# Editing a nanobody against hydroxymethylpyrimidine pyrophosphatase

The site on hydroxymethylpyrimidine pyrophosphatase poses a problem of mixed chemistry. Its helices and adjoining loops place acidic and basic groups among aromatic rings and small nonpolar residues, so a binder must cover greasy surface without leaving polar groups unpaired. All structures and binding effects here are computed, not measured, and may be mistaken.

Target sequence: MAVLVASDLDRTLIYSAGALALTMPDARAPRLLCVEVHENRPLSYLTETAAQLLTELGDASVFVPTTTRTRKQYERINLPGPAPRYAICANGGHLLVDGVSDADWHGRVLTRLADECAPLDEVRAYLTEHADPVWLRKQRVAEDLFAYLVVERALLPEDWVKSLAVWAENRGWTVSLQGRKIYAVPKPLTKSAAVREVARRTGAELTLAAGDSLLDADLLLAADRGWRPGHGELADAGWAGPAITALPERGVLAGERILREFLKAARKGS

Starting nanobody: QVQLQESGGGLVQPGGSLRLSCAASGTDFTLRPDGWYRQAPGKERELVASIKFSGRTEYAESVEGRFTISRDNVKNTLYLQMNSLKPEDTAMYYCRDRFSDSWGQGTQVTVSS

Backbone model:
């Protein structure tokens, strides 16, 4: 009987240098482990304690990274501990089984998107027309499933993301701001749908989840227990739910705390 | 209140053709029209044609084969090509955004010999 642990990665378990939030005196700063290098640059970190906890969690549960990252972006991450058998990329668009995307799952996703939301190229055209080069740095398409913008946060008008969300809502799309990225994602493309499929395949009777952004809300609500850090879109909104613990910790130490809570709950539920 | 705006109606002889268009008026880009309805005097409003996000279409039996619904997703404009028009097609034609349950003001189509 497996305990399933489905967790977002960026700003939940792993952190860029800018997201670390090391506010303690230098003498008490944690030792950091780099888990992502790209083009000779270190991109993502967790604490050495978090690495130990994640290794233990991988032995105590079915740990499932559950990320908006594309498959290529996910593959850059070298997580400590046993390699997860299941991983969810592209916000649920790809279910990796031993590193290989499950074609049946992906086909079911494509069918549902075609029926339930406006086509990707309609959203792309809107973004191209309405995003301002003053703050826009990149416009990207992820896995032919959704789009995101890389932006200069300091220059981004406060209401622009809200206006985009209103436009997108009527087209079956959700908008989420995570760090310096604005995601536009089809509503039927969810982390919870993919995690539910893994739970079915593994026979898991207990599901634990963590995440920091609007795109994690469906997963957190669907899980038996959830945790969100003290930072991110959900924390900024004061978002809450009955089985969801709002942690006070911010930055990389929130990731460590989430892993402690996962391990505690997984060992009690097994 | 922001509304959908229909155009392209008018007077036409039986057997003729018309093309209706529907777009959001003003600057309200949130509306997304996806269906045509019609209402003849003294009758209930009825679905004429709809188009799903996928591009799949549905038609009332009375118009199938004669009418074609289509949509320009980039311009956010809904169309109804009406061919082989009959006097029974005479009605006020409305476009609708089913997602927000928003309607246009209508455009009159009159088919008379």
């Amino acid at each position: 009987m497996a305990v399933l642990v489905a967790s977002d990665l960026d700003r939940t378990l792993i952190y860029s240098a800018g997201a670390l939030a090391l506010t303690m005196p230098d003498a008490r700063a944690p030792r950091l482990l780099c888990v992502e290098v790209h083009e000779n640059r270190p991109l993502s970190y967790l604490t050495e304690t978090a690495a130990q906890l994640l290794t233990e969690l991988g032995d105590a549960s079915v740990f499932v990274p559950t990320t908006t990252r594309t498959r290529k972006q996910y593959e850059r991450i070298n997580l400590p501990g046993p390699a997860p058998r299941y991983a969810i990329c592209a916000n649920g668009g790809h279910l990796l089984v031993d590193g290989v995307s499950d074609a049946d799952w992906h086909g079911r996703v494509l069918t549902r998107l075609a029926d339930e939301c406006a086509p990707l190229d309609e959203v792309r055209a809107y973004l191209t027309e309405h995003a301002d080069p003053v703050w826009l740095r990149k416009q990207r398409v992820a896995e032919d499933l959704f789009a995101y913008l890389v932006v200069e946060r300091a220059l981004l008008p406060e209401d622009w993301v809200k206006s985009l969300a209103v436009w997108a809502e009527n087209r079956g799309w959700t908008v989420s701001l995570q760090g310096r990225k604005i995601y536009a994602v089809p509503k039927p493309l969810t982390k919870s749908a993919a995690v539910r499929e893994v739970a079915r395949r593994t026979g898991a009777e207990l599901t634990l989840a963590a995440g920091d952004s609007l795109l994690d809300a469906d997963l957190l609500l669907a899980a038996d227990r959830g945790w969100r850090p003290g930072h991110g879109e959900l924390a900024d909104a004061g978002w809450a739910g009955p089985a969801i613990t709002a942690l006070p910790e911010r930055g990389v130490l929130a990731g460590e705390r989430i892993l402690r809570e996962f391990l505690k709950a997984a060992r009690k539920g097994s | 209140q922001v509304q959908l705006q229909e155009s392209g109606g008018g007077l036409v002889q039986p057997g003729g053709s018309l093309r209706l268009s529907c777009a959001a008026s003003g600057t309200d880009f949130t509306l997304r029209p996806d269906g045509w309805y019609r209402q003849a005097p003294g009758k209930e409003r009825e679905l004429v044609a709809s188009i799903k996000f996928s591009g799949r279409t549905e038609y009332a039996e009375s118009v199938e084969g004669r009418f074609t619904i289509s949509r320009d997703n980039v311009k956010n404009t809904l169309y109804l090509q009406m061919n082989s028009l009959k006097p029974e097609d005479t009605a006020m034609y409305y476009c609708r955004d089913r997602f927000s349950d928003s309607w246009g003001q209508g455009t009159q189509v009159t088919v008379s010999s």

Numbering runs sequentially along each chain, not by an antibody scheme. Each candidate is compared with the parent sequence, the best design up to that point.

## Phenylalanine 99 to glycine

The first edit changes the binder's phenylalanine 99 to glycine, in CDR3. The starting design has no reliable pose, so the ring has no known partners. The edit seems to enhance predicted affinity greatly, and the candidate becomes the parent sequence. Gly99 only grazes the target's Asn170, so the gain probably comes from removing an awkward ring or freeing the backbone.

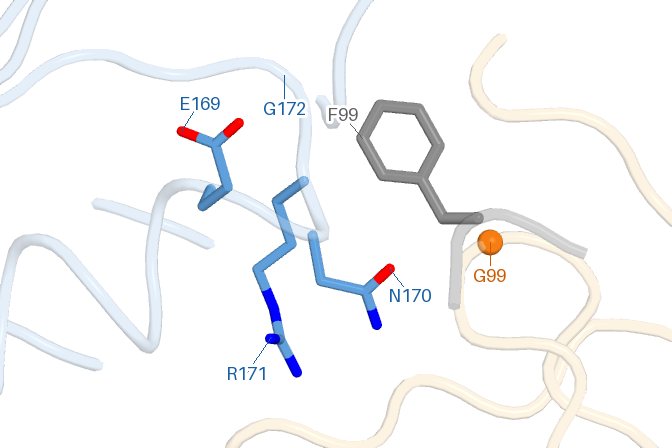
Phenylalanine 99 to glycine near the target's Glu169, Asn170 and Arg171, with the old side chain gray, the new one orange and target residues blue. In every panel, a dashed line is a polar contact in that particular model; the description keeps to bonds found in a majority of the models.

## Phenylalanine 53 to histidine and serine 54 to isoleucine

In CDR2, Phe53 rests against the target's Glu116, Cys117, Ala118 and Arg171, while Ser54 brushes Ala114. The predicted outcome of changing phenylalanine 53 to histidine and serine 54 to isoleucine is a much less stable complex. No dependable pose remains, and the parent sequence stays. A polar ring may fill this patch poorly, or branched isoleucine may crowd the helix.

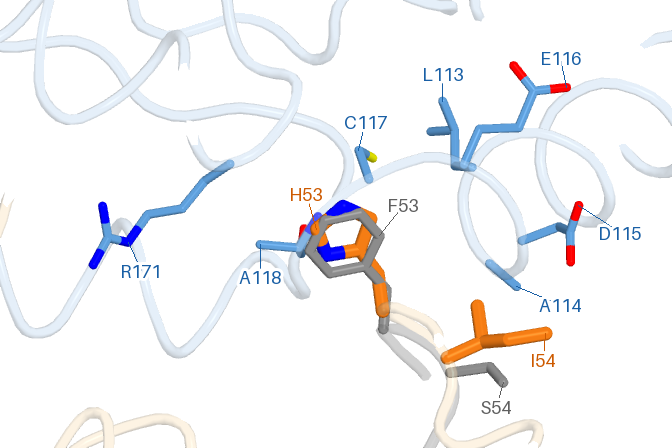
Phenylalanine 53 to histidine and serine 54 to isoleucine beside the target's Ala114, Glu116, Cys117, Ala118 and Arg171.

## Serine 100 to histidine

Ser100, in CDR3, makes glancing contact with the target's Asn170. The model estimates that changing serine 100 to histidine diminishes binding, so the edit is dropped. His100 both hydrogen-bonds to Asn170 and lies against it. These added contacts do not explain the loss.

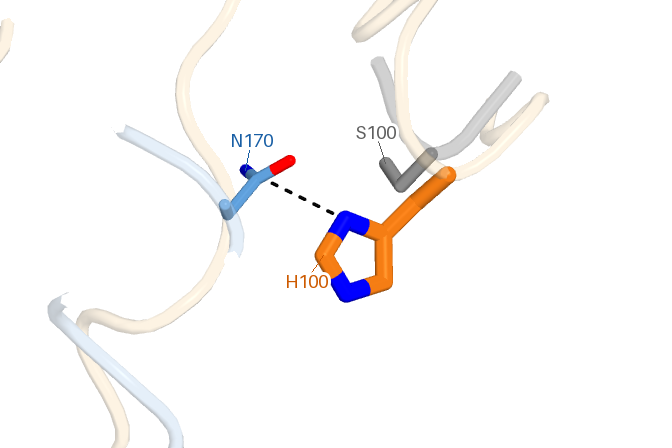
Serine 100 to histidine beside the target's Asn170.

## Phenylalanine 29 to aspartate and glycine 99 to arginine

Phe29, in CDR1, forms backbone hydrogen bonds with the target's Trp167 and Arg171, and Gly99 skims Asn170. After changing phenylalanine 29 to aspartate and glycine 99 to arginine, the target is expected to be bound better than by the parent sequence. Both edits carry forward.

Asp29 touches and hydrogen-bonds to the target's Tyr126, keeping the backbone bond to Arg171 but not Trp167. Arg99 lies along Asn170 and bonds to the backbone of Glu169 and Asn170, though near the like-charged Lys187. Either set of new polar contacts could account for the gain.

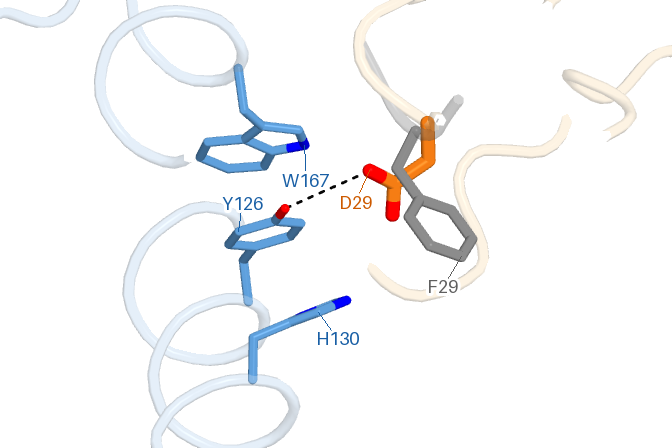
Phenylalanine 29 to aspartate among the target's Tyr126, His130 and Trp167.

## Leucine 31 to histidine and arginine 32 to aspartate

In CDR1, Leu31 makes a backbone hydrogen bond with the target's Arg171. Arg32 lies against that arginine, despite their like charges, and forms a salt bridge with Glu122. The edits change leucine 31 to histidine and arginine 32 to aspartate. What follows for predicted binding is severe impairment, with no reliable pose, and neither is kept. An acid facing Glu122 would turn attraction into repulsion, though His31 may contribute too.

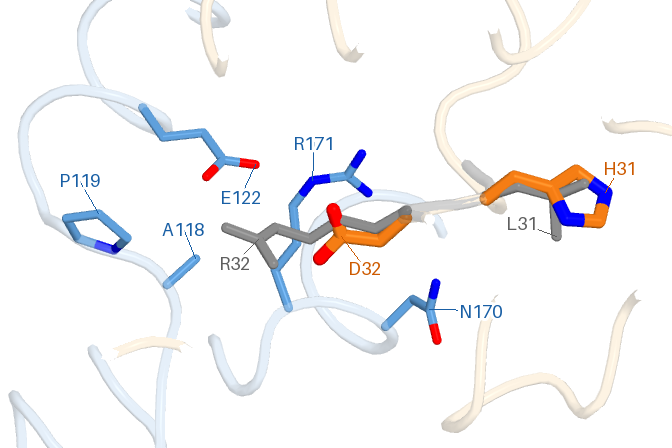
Leucine 31 to histidine and arginine 32 to aspartate, overlaid on the parent's pose near the target's Glu122, Asn170 and Arg171.

## Threonine 30 to alanine

Thr30, in CDR1, nestles against the target's Val166 and Trp167 and makes backbone hydrogen bonds with Asn170 and Arg171. Compared with the parent sequence, the candidate changing threonine 30 to alanine shows a large loss of computed affinity and is discarded. Its placement becomes uncertain. Alanine retains the backbone groups, so threonine's side chain probably supplies packing or helps shape the loop.

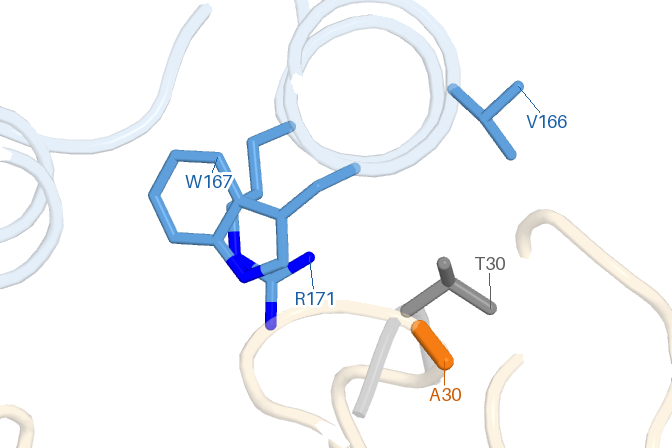
Threonine 30 to alanine, overlaid on the parent's pose by the target's Val166, Trp167 and Arg171.

## Aspartate 29 to tryptophan

Asp29 touches and hydrogen-bonds to the target's Tyr126, with a backbone bond to Arg171. Changing aspartate 29 to tryptophan seems to diminish predicted affinity sharply, so Asp29 stays. No credible pose emerges. Phenylalanine fits here in an earlier parent, which suggests that the larger double ring is the trouble.

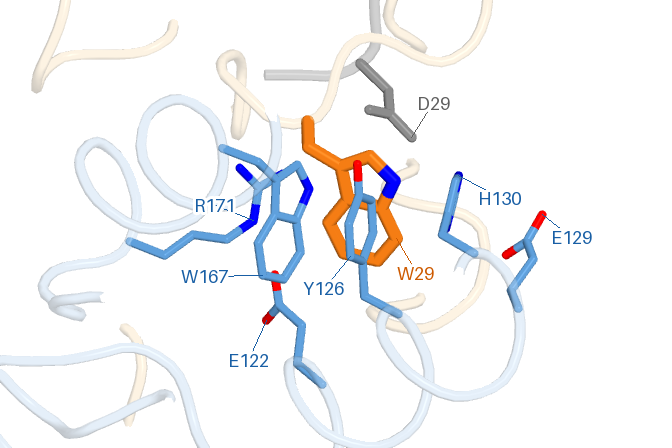
Aspartate 29 to tryptophan, overlaid on the parent's pose near the target's Tyr126, His130 and Trp167.

## Arginine 32 to tyrosine and arginine 99 to phenylalanine

Arg32 pairs with the target's Glu122, and Arg99 bonds to the backbone of Glu169 and Asn170. The computed outcome of changing arginine 32 to tyrosine and arginine 99 to phenylalanine is a strongly destabilized complex. The candidate has no settled pose and is set aside. Tyrosine cannot form the salt bridge, and phenylalanine's ring cannot donate hydrogen bonds; either loss could be responsible.

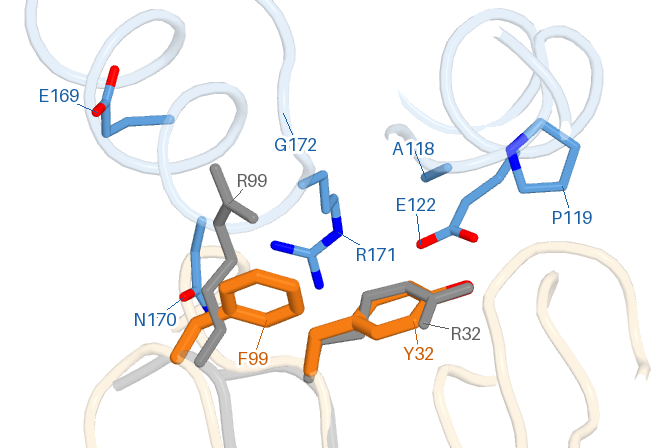
Arginine 32 to tyrosine and arginine 99 to phenylalanine, overlaid on the parent's pose near the target's Glu122, Glu169 and Asn170.

## Aspartate 29 to arginine and serine 100 to leucine

Asp29 hydrogen-bonds to the target's Tyr126, while Ser100 just reaches Asn170. The model estimates that changing aspartate 29 to arginine and serine 100 to leucine boosts binding, and this candidate becomes the parent sequence.

Arg29 lies against the target's Tyr126 and His130 and makes backbone bonds with Trp167 and Arg171. Leu100 settles against Asn170. Elsewhere, Thr30 no longer rests on Trp167, and Arg99 is clear of Lys187. Arginine's flat, charged tip suits aromatic neighbors and leucine adds contact surface, but their shares cannot be separated.

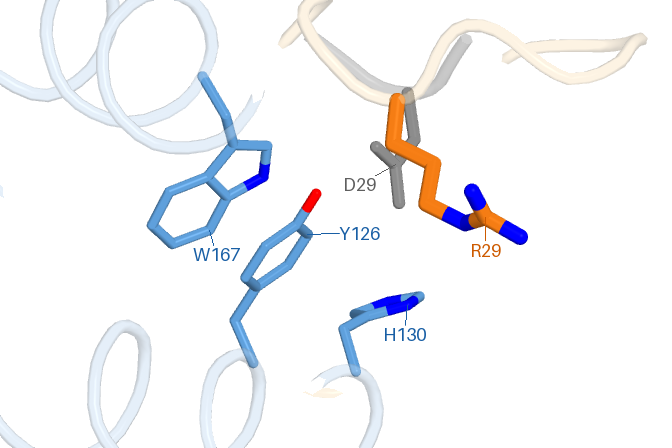
Aspartate 29 to arginine among the target's Tyr126, His130 and Trp167.

## Arginine 99 to aspartate

Arg99 now lies along the target's Asn170 and hydrogen-bonds to its backbone. After changing arginine 99 to aspartate, the target is predicted to be bound far worse than by the parent sequence, which stays. Asp99 hardly reaches Asn170. Glycine is tolerated with equally little contact, so the likely extra cost is negative charge near Glu169 and the carbonyls at the helix end.

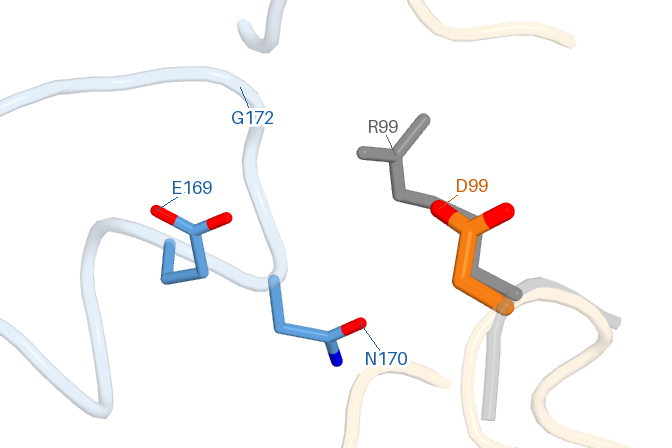
Arginine 99 to aspartate near the target's Glu169, Asn170 and Gly172.

## Leucine 31 to phenylalanine and aspartate 97 to glutamine

Leu31 has its backbone bond to the target's Arg171, and Asp97, in CDR3, hydrogen-bonds to Asn170. The edits change leucine 31 to phenylalanine and aspartate 97 to glutamine. Modelled binding is heavily impaired, with no trustworthy pose, and the pair is dropped. Longer, neutral glutamine may miss aspartate's bonding geometry, or the ring may distort CDR1.

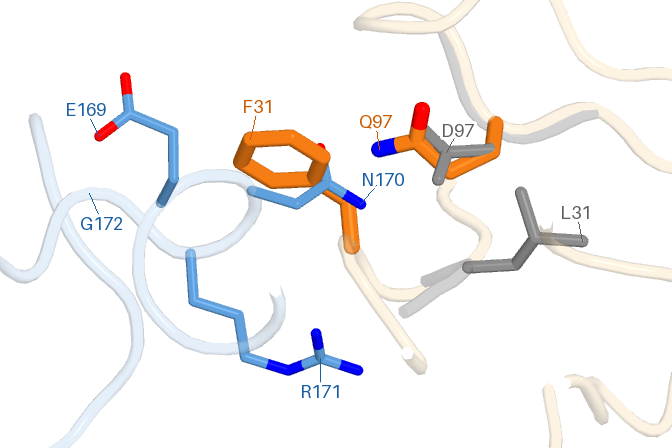
Leucine 31 to phenylalanine and aspartate 97 to glutamine, overlaid on the parent's pose near the target's Asn170 and Arg171.

## Arginine 29 to tyrosine and leucine 100 to isoleucine

Arg29 rests on the target's Tyr126 and His130, and Leu100 on Asn170. Relative to the parent sequence, the candidate changing arginine 29 to tyrosine and leucine 100 to isoleucine shows a steep loss of predicted affinity and is not kept. The binder relocates, with Tyr29 against the target's Leu221 and Ile100 against Pro242 and Ala243. One or both side chains presumably fit the original site poorly.

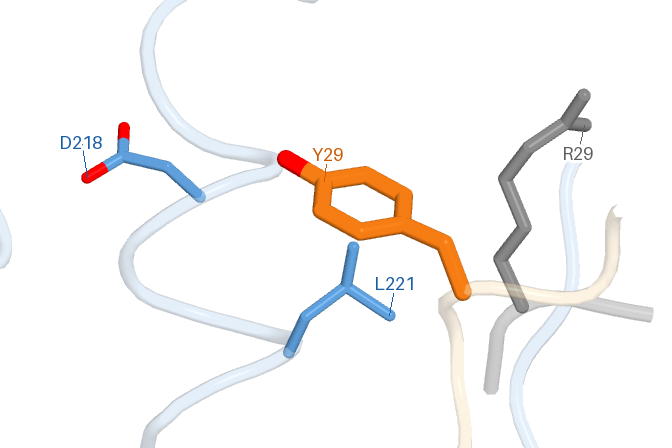
Arginine 29 to tyrosine near the target's Asp218 and Leu221, with the parent overlaid on the candidate's pose.

## Arginine 32 to tyrosine and arginine 99 to phenylalanine

This pair recurs in a parent carrying Arg29 and Leu100, where Arg32 still pairs with the target's Glu122 and Arg99 bonds to Asn170. Changing arginine 32 to tyrosine and arginine 99 to phenylalanine seems to cut predicted affinity drastically, and both arginines stay. The pose is again undefined, suggesting that Arg29 and Leu100 cannot make up for the missing polar contacts.

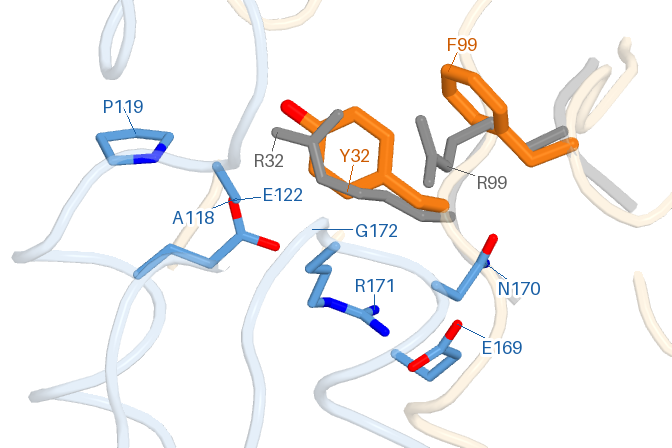
Arginine 32 to tyrosine and arginine 99 to phenylalanine, overlaid on the parent's pose by the target's Glu122, Asn170 and Arg171.

## Leucine 31 to tyrosine and aspartate 97 to leucine

Leu31 and Asp97 hydrogen-bond to the target's Arg171 and Asn170 respectively, the former through the backbone. The predicted outcome of changing leucine 31 to tyrosine and aspartate 97 to leucine is a far less stable complex. The candidate cannot be placed reliably and is discarded. Leucine's side chain cannot accept the bond from Asn170, although Tyr31 may also interfere.

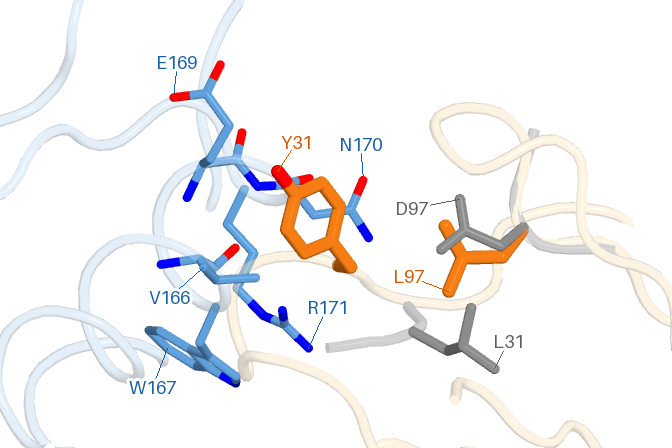
Leucine 31 to tyrosine and aspartate 97 to leucine, overlaid on the parent's pose near the target's Trp167, Asn170 and Arg171.

## Aspartate 97 to alanine

Asp97 meets the target through its hydrogen bond to Asn170. The model estimates that changing aspartate 97 to alanine alone greatly diminishes binding, so the parent sequence stands. No convincing pose survives. Alanine is unlikely to clash, which points to a need for the carboxylate. Its loss could also explain both earlier results involving position 97.

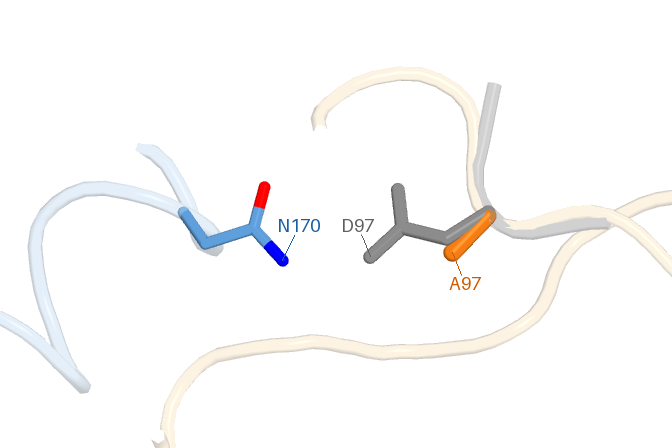
Aspartate 97 to alanine, overlaid on the parent's pose beside the target's Asn170.

## Leucine 31 to glycine and arginine 32 to glutamine

Leu31 and Arg32 both contact the target's Arg171, and Arg32 bridges to Glu122. After changing leucine 31 to glycine and arginine 32 to glutamine, the target is expected to be bound much worse than by the parent sequence. The pose is unresolved, and neither edit is kept. Glutamine lacks the charge for a salt bridge, while glycine may loosen the loop.

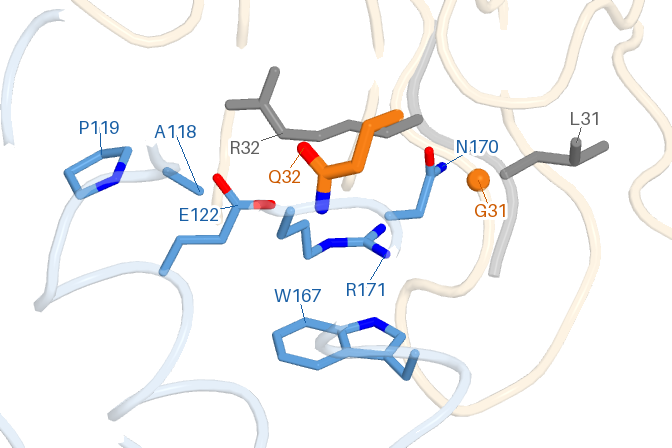
Leucine 31 to glycine and arginine 32 to glutamine, overlaid on the parent's pose near the target's Glu122, Asn170 and Arg171.

## The resulting design

The best design combines phenylalanine 29 to arginine, phenylalanine 99 to arginine and serine 100 to leucine. It is predicted to bind far better than the start, with a well-defined interface.

Final sequence: QVQLQESGGGLVQPGGSLRLSCAASGTDRTLRPDGWYRQAPGKERELVASIKFSGRTEYAESVEGRFTISRDNVKNTLYLQMNSLKPEDTAMYYCRDRRLDSWGQGTQVTVSS

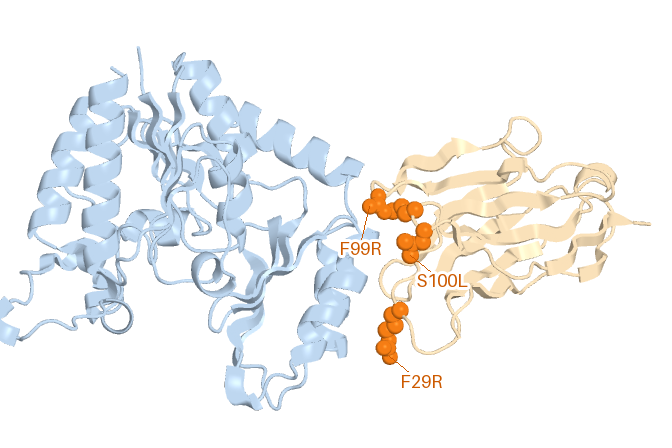
The whole complex, with the target pale blue, the binder pale orange and side chains that differ from the start as orange spheres.

## What this target wants from a binder

The predictions favor a binder built around the target's Asn170 and Arg171. CDR1 positions 29 to 31 engage this helix end through backbone hydrogen bonds, with threonine preferred over alanine at 30. CDR3 surrounds Asn170, favoring aspartate at 97, arginine or glycine at 99, and leucine or serine at 100.

Around that center, they favor arginine at 29 against the target's Tyr126 and His130, positive charge at 32 for Glu122, a nonpolar ring at 53 over Glu116 to Ala118, and a small residue at 54 beside Ala114. These preferences, like those for Leu31, Arg99 and Leu100, rest partly or wholly on paired edits. The unedited framework also contributes: Arg71 forms a salt bridge with the target's Glu122, Asn73 rests on it, and Val74 touches Ala125.

The predictions disfavor tryptophan at 29, aspartate or phenylalanine at 99, histidine at 100, and any edit that removes the carboxylate at 97.